# Edits to a minibinder against the Clp protease proteolytic subunit

The target was the ATP-dependent Clp protease proteolytic subunit from Alphaproteobacteria.

Target sequence: MPHPSSFRTEFDVRSWYTIRARASGAEVLIYDEIGAYGVSAKGFLAELSALLDDAPIDLRLNSPGGSVFDAVAIHNALSRHAGTVTVWIDGIAASAASYIAMAGDEIVMPENAFLMIHDPAGLVMGTAEDMRAMAEALDKVKGSLVSGYAAKSGRTPEEVSALMAAET

Starting minibinder: SNPNHPASREYLERFLEGKKERLEEFKEKYPPITPKNRRVIAIAEELLEQMEEAIEERRPNKVYSIHSKFSAALELLIKVNQ

Computed backbone of the complex, before any changes:
């Protein structure tokens, strides 16, 4: 049972992810904004860690992005996973979702899929330490996007960085 | 033209309408009665206007770039109310 809450909306019961364990692996769906509905990546990571170490994962993405900090945690967990991670872009993978896609060993793009890279951005209200933590996370995301896209596209990191900064 | 392509005008208009609706849900849960809530909600509303402008300019990448900031504003609204 969820903890009793002051929240008075249906937000509290929805989630941005689903993990379906199978006899020979798992299907992971991220079909909404990462971190939405007050649901952090903590549960996602716990469920992911419960899979067999080398279980193959099919990650299906249809997400415009979301929480940068959650996306970093998810990316790191998928990158550490010993089994093959195949990413399927079912519609869009933008922002934080495109970063998560780069953790995959293979990315599958159907005809209508849209993988968008851009300079990452966040919003923080707090101390200088909070702002530095956000900046470091954004730099890590940008570095991974540049490296991943350069490898897949044949462009130089400098060309990819320029494309990410452009509004195209 | 394919109206289900994530860069199409039709898809982006539906996408934007969904985000407007999501902000209204957030405003019910986190009413703009505190200075922090008012400011973050105002930022989110400005970003929705910018997304609409980007759709009119036929700049789908810009729409999703602005949306990442919109998502960050909603996340911040949750955090300041914890």
């Amino acid at each position: 049972m969820p903890h009793p809450s002051s929240f008075r909306t249906e937000f509290d019961v929805r989630s941005w992810y689903t993990i379906r364990a199978r006899a020979s692996g798992a299907e992971v769906l991220i079909y909404d904004e990462i971190g939405a509905y007050g649901v952090s990546a903590k549960g996602f990571l716990a469920e992911l860690s419960a899979l067999l170490d080398d279980a193959p994962i099919d990650l299906r993405l249809n997400s415009p992005g979301g929480s940068v900090f959650d996306a970093v945690a998810i990316h790191n967990a998928l990158s550490r996973h010993a089994g093959t991670v195949t990413v399927w872009i079912d519609g869009i993978a933008a922002s934080a979702a495109s970063y998560i896609a780069m953790a995959g060993d293979e990315i599958v793009m159907p005809e209508n899929a849209f993988l968008m890279i851009h300079d990452p951005a966040g919003l923080v209200m707090g101390t200088a330490e909070d702002m530095r933590a956000m900046a470091e996370a954004l730099d890590k995301v940008k570095g991974s996007l540049v490296s991943g896209y350069a490898a897949k596209s044949g462009r130089t990191p400098e060309e990819v960085s320029a494309l990410m900064a452009a509004e195209t | 033209s394919n109206p289900n392509h994530p860069a199409s005008r039709e898809y982006l208009e539906r996408f934007l309408e969904g985000k407007k609706e999501r902000l209204e849900e957030f405003k019910e849960k986190y009413p703009p009665i505190t200075p922090k809530n008012r400011r973050v909600i105002a930022i989110a509303e400005e970003l929705l206007e910018q997304m609409e402008e980007a759709i009119e300019e036929r700049r789908p990448n810009k729409v999703y770039s602005i949306h990442s900031k919109f998502s960050a504003a909603l996340e911040l609204l949750i955090k300041v109310n914890q």

All structures and binding changes here were computed predictions, not measurements.

## H67M

The short version for H67M, in the binder's third helix: predicted binding was worse. The histidine had hydrogen-bonded to target E33 while resting against E33 and P64. Methionine cannot donate that bond, which may explain the loss, but the mutant could not be placed on the target with confidence, so its contacts were unknown. The starting design remained the running best.

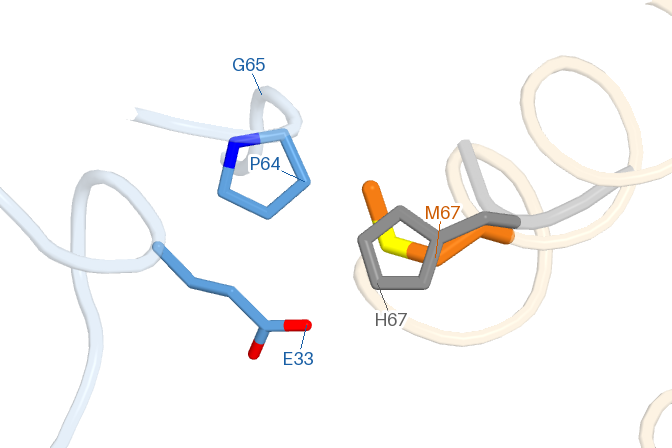
H67M beside target E33, P64 and G65, with the old side chain in gray, the new one in orange and target residues in blue. These views use one predicted model apiece and draw its polar contacts as dashes; the description keeps to bonds found in a majority of the models.

## A72S

Introducing A72S, also in helix 3, raised predicted binding. The alanine had sat against the target loop residues G122 and L123. Serine kept that fit and added a hydrogen bond to the L123 backbone, suggesting that a small hydroxyl could satisfy an exposed peptide group without crowding the loop. This mutant became the running best.

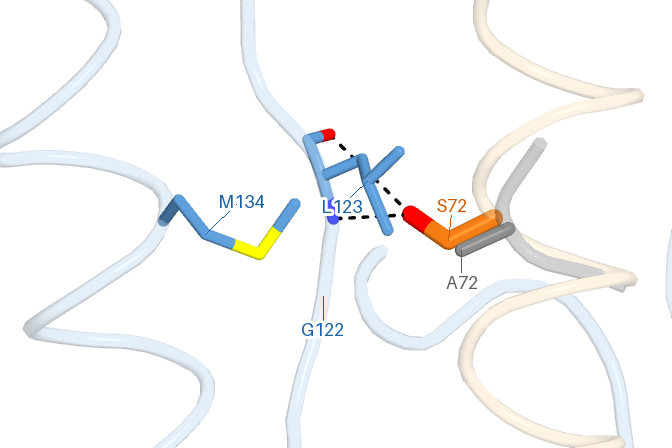
A72S with target G122, L123 and M134.

## F26Y

After F26Y, in helix 1, the binder showed a gain in modelled affinity over the running best. The phenylalanine had touched target F11 in the starting design but had no consistent partner in the A72S mutant. Tyrosine lay against target F11 and Y37 and hydrogen-bonded to the Y37 backbone. Its hydroxyl plausibly anchored the ring beside those aromatic side chains. The edit was carried forward with A72S.

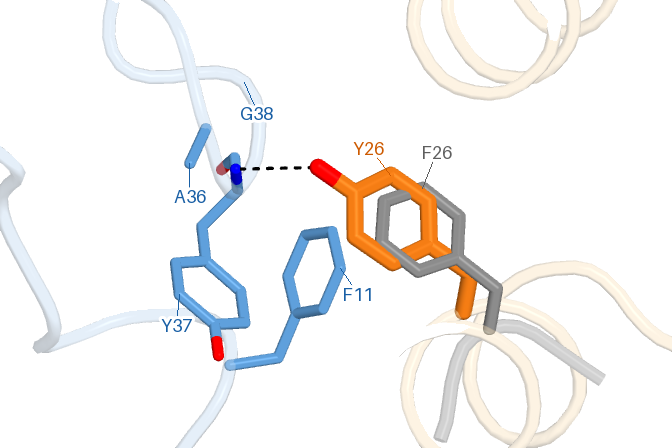
F26Y among target F11, A36, Y37 and G38.

## K36E

K36E, in helix 2, probably made no difference to binding, going by the prediction. Neither lysine nor glutamate held a lasting contact with the target in this comparison, so the charge reversal apparently had little to act on. Binder L76 lost touch with target L123 and V124 at no evident cost. The edit was not kept.

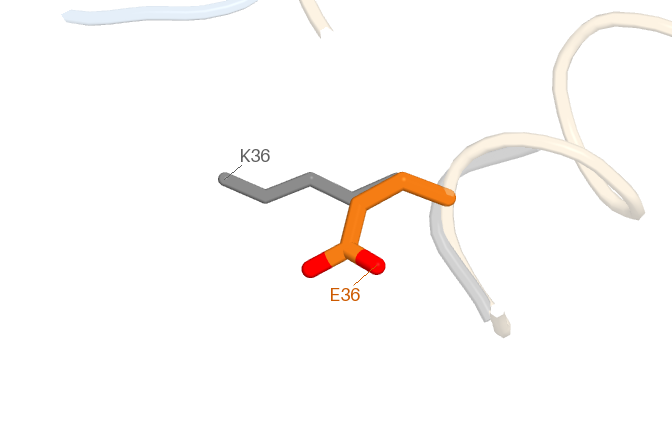
K36E, with no target residue near enough to draw.

## E25D and V40I

The short version for E25D in helix 1 plus V40I in helix 2: better predicted binding. Like the glutamate before it, D25 touched and hydrogen-bonded to target Y37. It stayed near the negative charge of target E10 and now leaned on that residue, so the shorter acid had not obviously relieved any repulsion. At position 40, valine had only grazed target M125, whereas the larger isoleucine settled against it.

Elsewhere, binder P6 met target G91 and binder I43 met target L123, while binder R22 lost its hydrogen bond to Y37. Fuller hydrophobic coverage of the target loop was a reasonable explanation, but neither edit was tested alone. Both joined the running best.

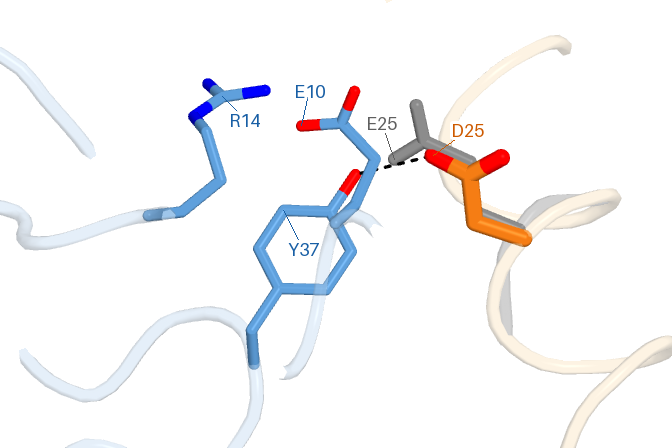
E25D with target E10, R14 and Y37.

## K62G

Introducing K62G in helix 3 left computed binding about where it was. Lysine had only brushed target E167, and glycine was similarly marginal beside target T168, so there seemed to be little to lose. New contacts from binder H5 to target F114 and binder Y64 to target A94 brought no clear benefit. The running best stayed as it was.

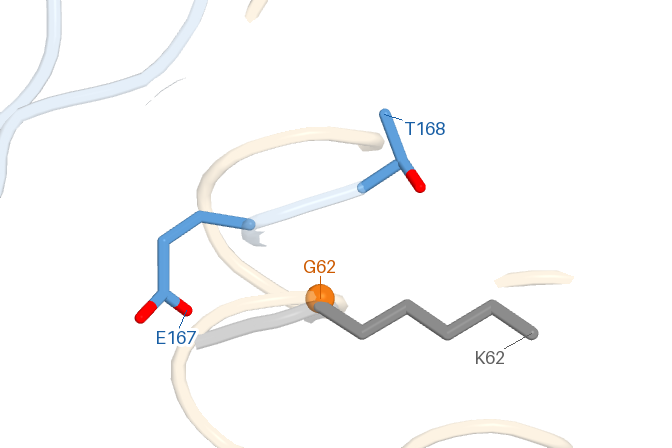
K62G near target E167 and T168.

## Y26M

After Y26M, the binder showed a large loss in predicted affinity relative to the running best. Methionine kept neither the tyrosine's packing with target F11 and Y37 nor its backbone hydrogen bond. Nearby in helix 1, binder R22 also lost its salt bridge to target D32 and its contact with Y37. Since phenylalanine had also fared worse than tyrosine, the site appeared to reward the ring and hydroxyl together. Y26 stayed.

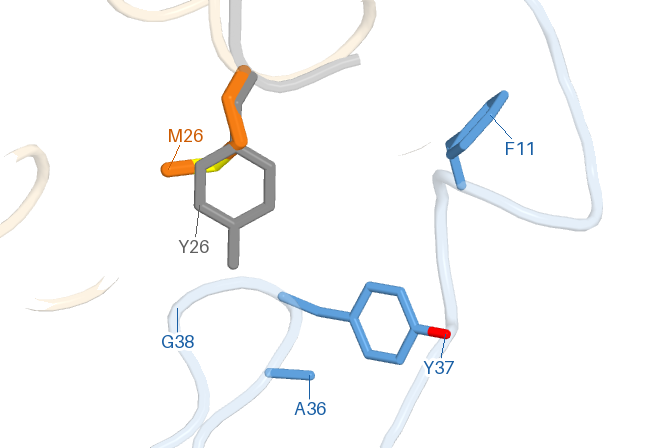
Y26M with target F11, A36, Y37 and G38.

## S8G

S8G, in the binder's N-terminal loop, probably had no effect on binding as modelled. Neither residue engaged the target consistently, which fit a position outside the working interface. Shifts elsewhere, including binder Y64 reaching target A94 and binder D25 easing off target E10, did not change the outcome. The edit was set aside.

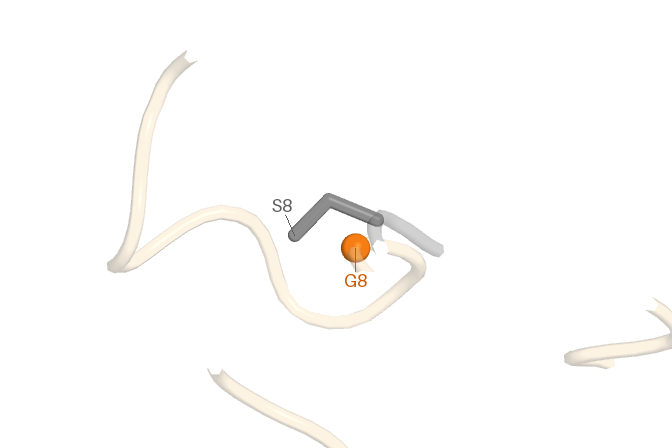
S8G, with no target residue within drawing range.

## D25E and S72A

The short version for D25E with S72A, both returns to the starting residues: much worse predicted binding. E25 still hydrogen-bonded to target Y37 but no longer nestled against it. A72 stayed beside target G122 and L123 without the backbone hydrogen bond, and binder I43 lost L123. The earlier A72S result suggested that removing the hydroxyl contributed, though this mutant could not apportion the loss. Neither reversion was kept.

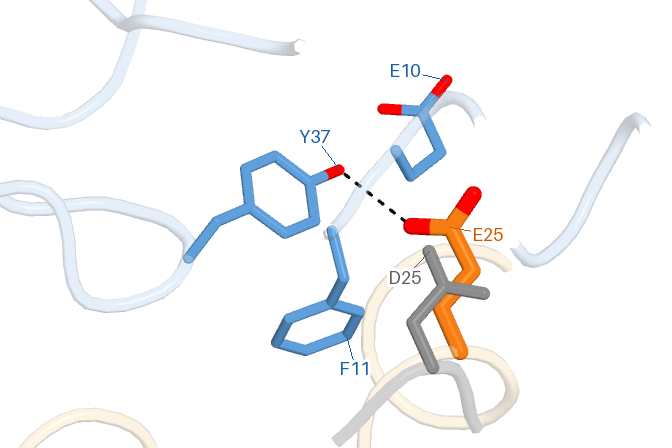
D25E beside target E10, F11 and Y37.

## S72T

Introducing S72T lowered predicted binding. Threonine still touched target G122 and L123, but despite having a hydroxyl, it did not form serine's backbone hydrogen bond. Binder I43 also lost target L123, and binder L76 lost target V124. A beta-branched side chain has few comfortable orientations in a helix, so the extra methyl may have turned the hydroxyl away. Serine was retained.

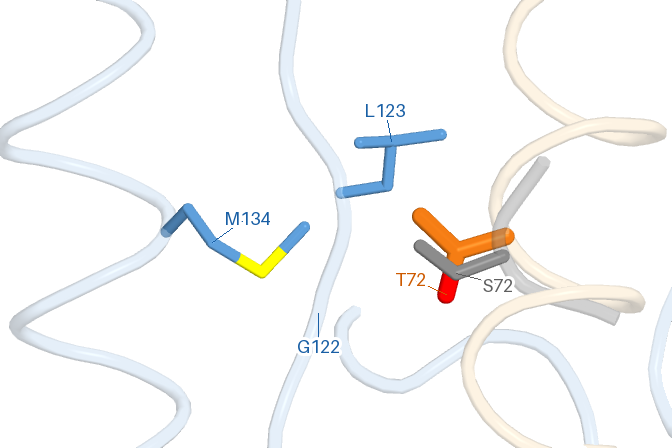
S72T against target G122, L123 and M134.

## S72G

After S72G, modelled affinity fell below that of the running best. Glycine only skimmed target L123, giving up the G122 contact and the hydrogen bond, and binder I43 again lost L123. Alanine, threonine and glycine all lacked that bond and all trailed serine, which pointed to a well-placed hydroxyl mattering more than small size alone. The edit was dropped.

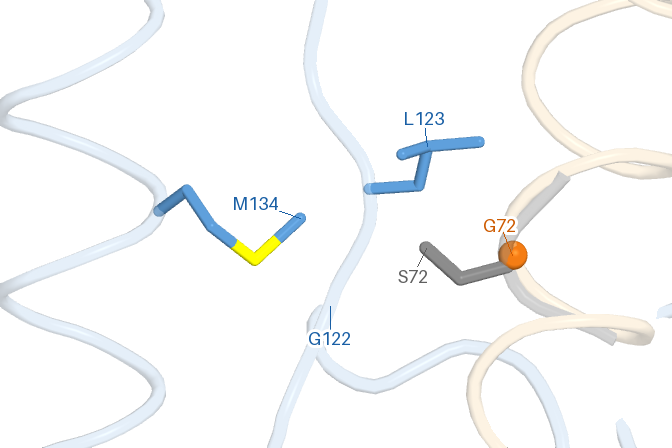
S72G with target G122, L123 and M134.

## K36E and K62G

Combining K36E and K62G probably left binding unchanged, according to the prediction. In the running best, K36 now lay along target M125. Glutamate scarcely reached it, and binder I40 lost its M125 contact too, while G62 gave up lysine's faint touch on target E167. These M125 contacts therefore looked dispensable here, a further reason not to credit V40I alone for the earlier gain. Neither edit was adopted.

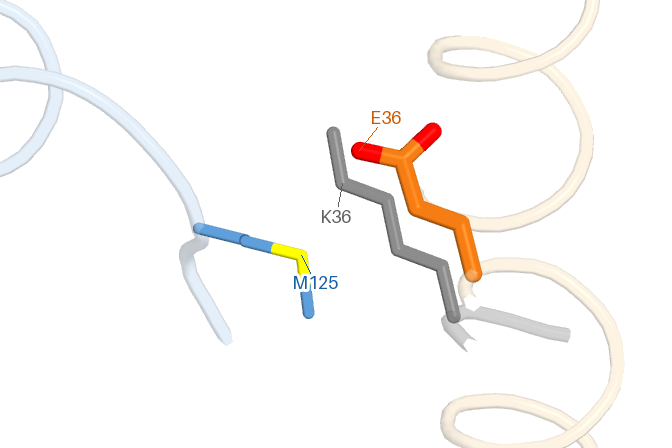
K36E beside target M125.

## S8G and K62G

The short version for S8G with K62G: no real change in predicted binding. Position 8 remained unengaged, and G62 made only glancing contact with target E167 and T168. Binder S65 gained a hydrogen bond to E167, while binder H5 left target N112. Both positions seemed as tolerant together as they had been separately, and the running best was unchanged.

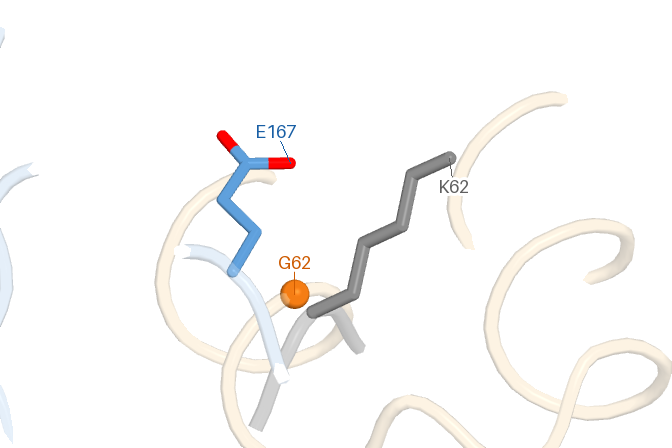
K62G near target E167.

## Y64W and L76F

Introducing Y64W and L76F, both in helix 3, reduced computed binding. Y64 had covered target P64, I92, F114 and M116. Tryptophan kept most of that patch and reached target A94 and H118, but lost F114. L76 had spanned target L123, V124 and M125, whereas phenylalanine touched only M125. Contacts in the binder's N-terminal loop also shifted, with A7 leaving target F114.

The bulkier side chains may have matched these hydrophobic surfaces less closely, although either edit could have been responsible. Both were discarded.

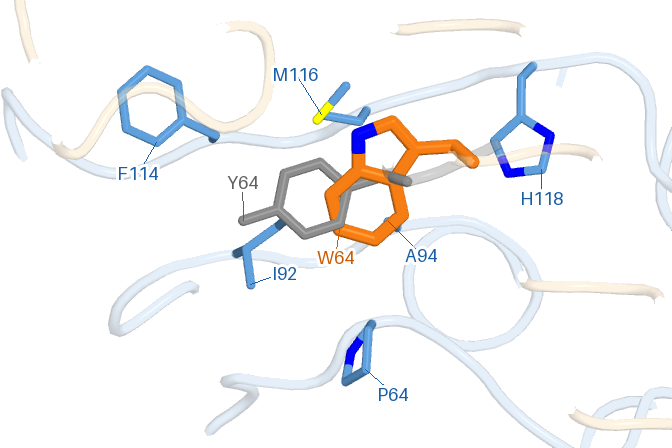
Y64W among target P64, I92, A94, F114, M116 and H118.

## R22H

After R22H, in helix 1, the binder showed a steep drop in predicted affinity. Arginine had formed salt bridges with target D32 and E33 and rested on Y37, despite the nearby positive charge of target R14. Histidine kept only the Y37 contact, and binder D25 lost its hydrogen bond to that tyrosine. Being shorter and mostly neutral, histidine was presumably a poor partner for the acidic pair. A new salt bridge from binder K29 to target D12 did not compensate, and R22 stayed.

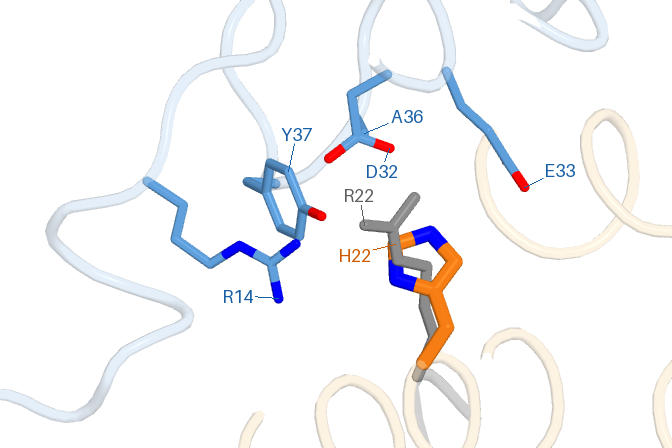
R22H with target R14, D32, E33, A36 and Y37.

## I43D and L76I

I43D in helix 2 with L76I in helix 3 probably impaired binding, judging by the prediction. I43 had leaned on target L123, but aspartate found no stable partner. I76 preserved leucine's contacts with target L123, V124 and M125, although binder K36 lost M125. Placing a charge beside a hydrophobic loop looked the likelier problem, but the edits were not separated. Neither was carried forward.

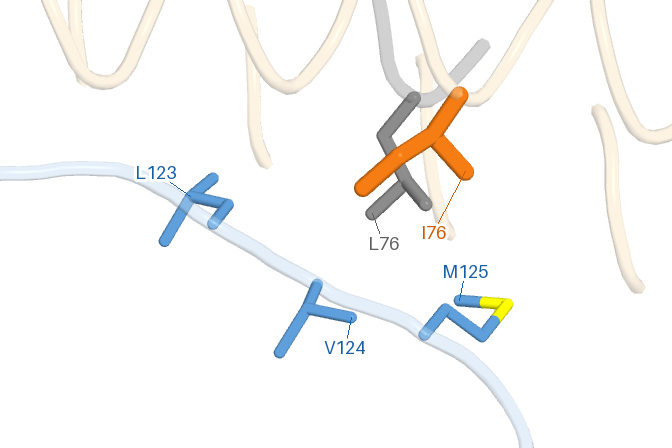
L76I along target L123, V124 and M125.

## F15S

The short version for F15S, in helix 1: far weaker predicted binding. The phenylalanine had rested against target P64, a favorable pairing of aromatic and proline rings, and serine made no lasting contact. Binder H5, P6 and A7 also lost their respective contacts with target N112, G91 and F114, though H5 picked up F114. The large ring may therefore have helped position the N-terminal loop as well as covering P64. F15 was retained.

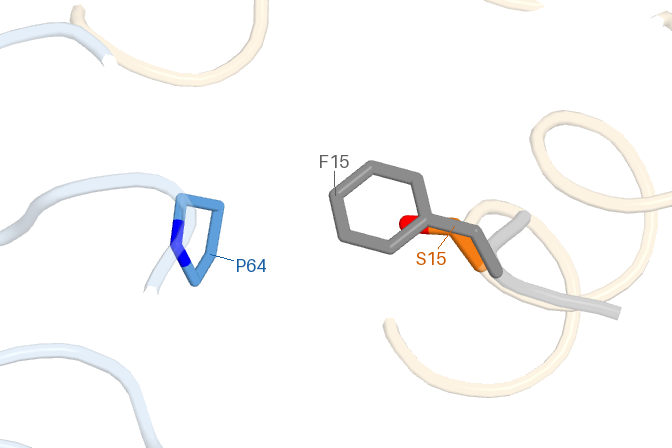
F15S beside target P64.

## P6S and R22E

Introducing P6S and R22E sharply lowered modelled binding. In the N-terminal loop, proline had fitted against target G91, I92 and F114, while serine only grazed F114. E22 lost arginine's salt bridges and its contact with target Y37, and put a negative charge near target E33. Binder D25 again lost its hydrogen bond to Y37. Given the R22H result, losing arginine could plausibly explain much of the drop, leaving the cost of P6S unknown. Both edits were rejected.

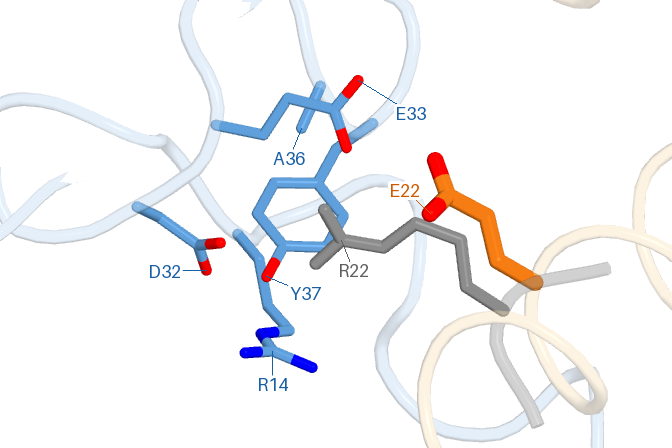
R22E with target R14, D32, E33, A36 and Y37.

## The final design

The overall best carried E25D, F26Y, V40I and A72S, and its predicted binding was far better than the starting design's, with a confidently modelled interface.

Final sequence: SNPNHPASREYLERFLEGKKERLEDYKEKYPPITPKNRRIIAIAEELLEQMEEAIEERRPNKVYSIHSKFSSALELLIKVNQ

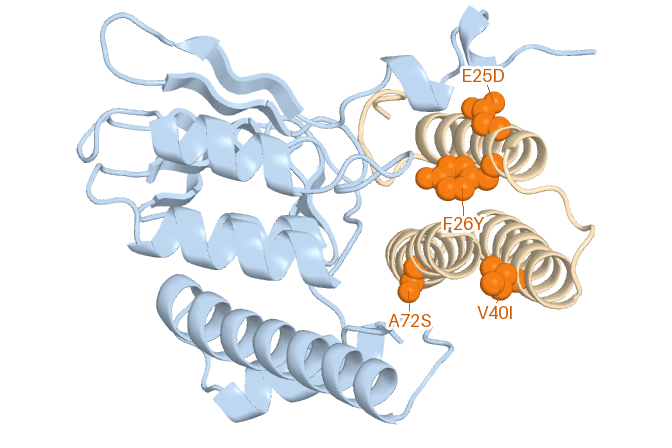
The whole final complex, with the target in pale blue, the binder in pale orange and side chains that differ from the start as orange spheres.

## What this target wanted from a binder

On binder helix 1, the predictions favored an aromatic F15 against target P64, a long, positive R22 facing target D32 and E33, and Y26 meeting target F11 and Y37 while bonding to the Y37 backbone. D25 was favored jointly with I40 in helix 2.

On helix 3, they favored H67 as a hydrogen-bond partner for target E33, and S72 as a small, unbranched partner for the target L123 backbone. Paired edits gave less direct support for aliphatic I43 and L76 along the target's L123 to M125 stretch, and for binder P6 and Y64 over target I92 and F114. Binder positions 8, 36 and 62 tolerated the edits tried without benefiting.

The predictions argued against removing or reversing the charge at binder position 22, stripping the rings from 15 or 26, putting methionine at 67, and sacrificing the hydrogen bonds to the target backbone. More tentatively, they disfavored extra bulk at 64 and 76 together, and an acid at 43.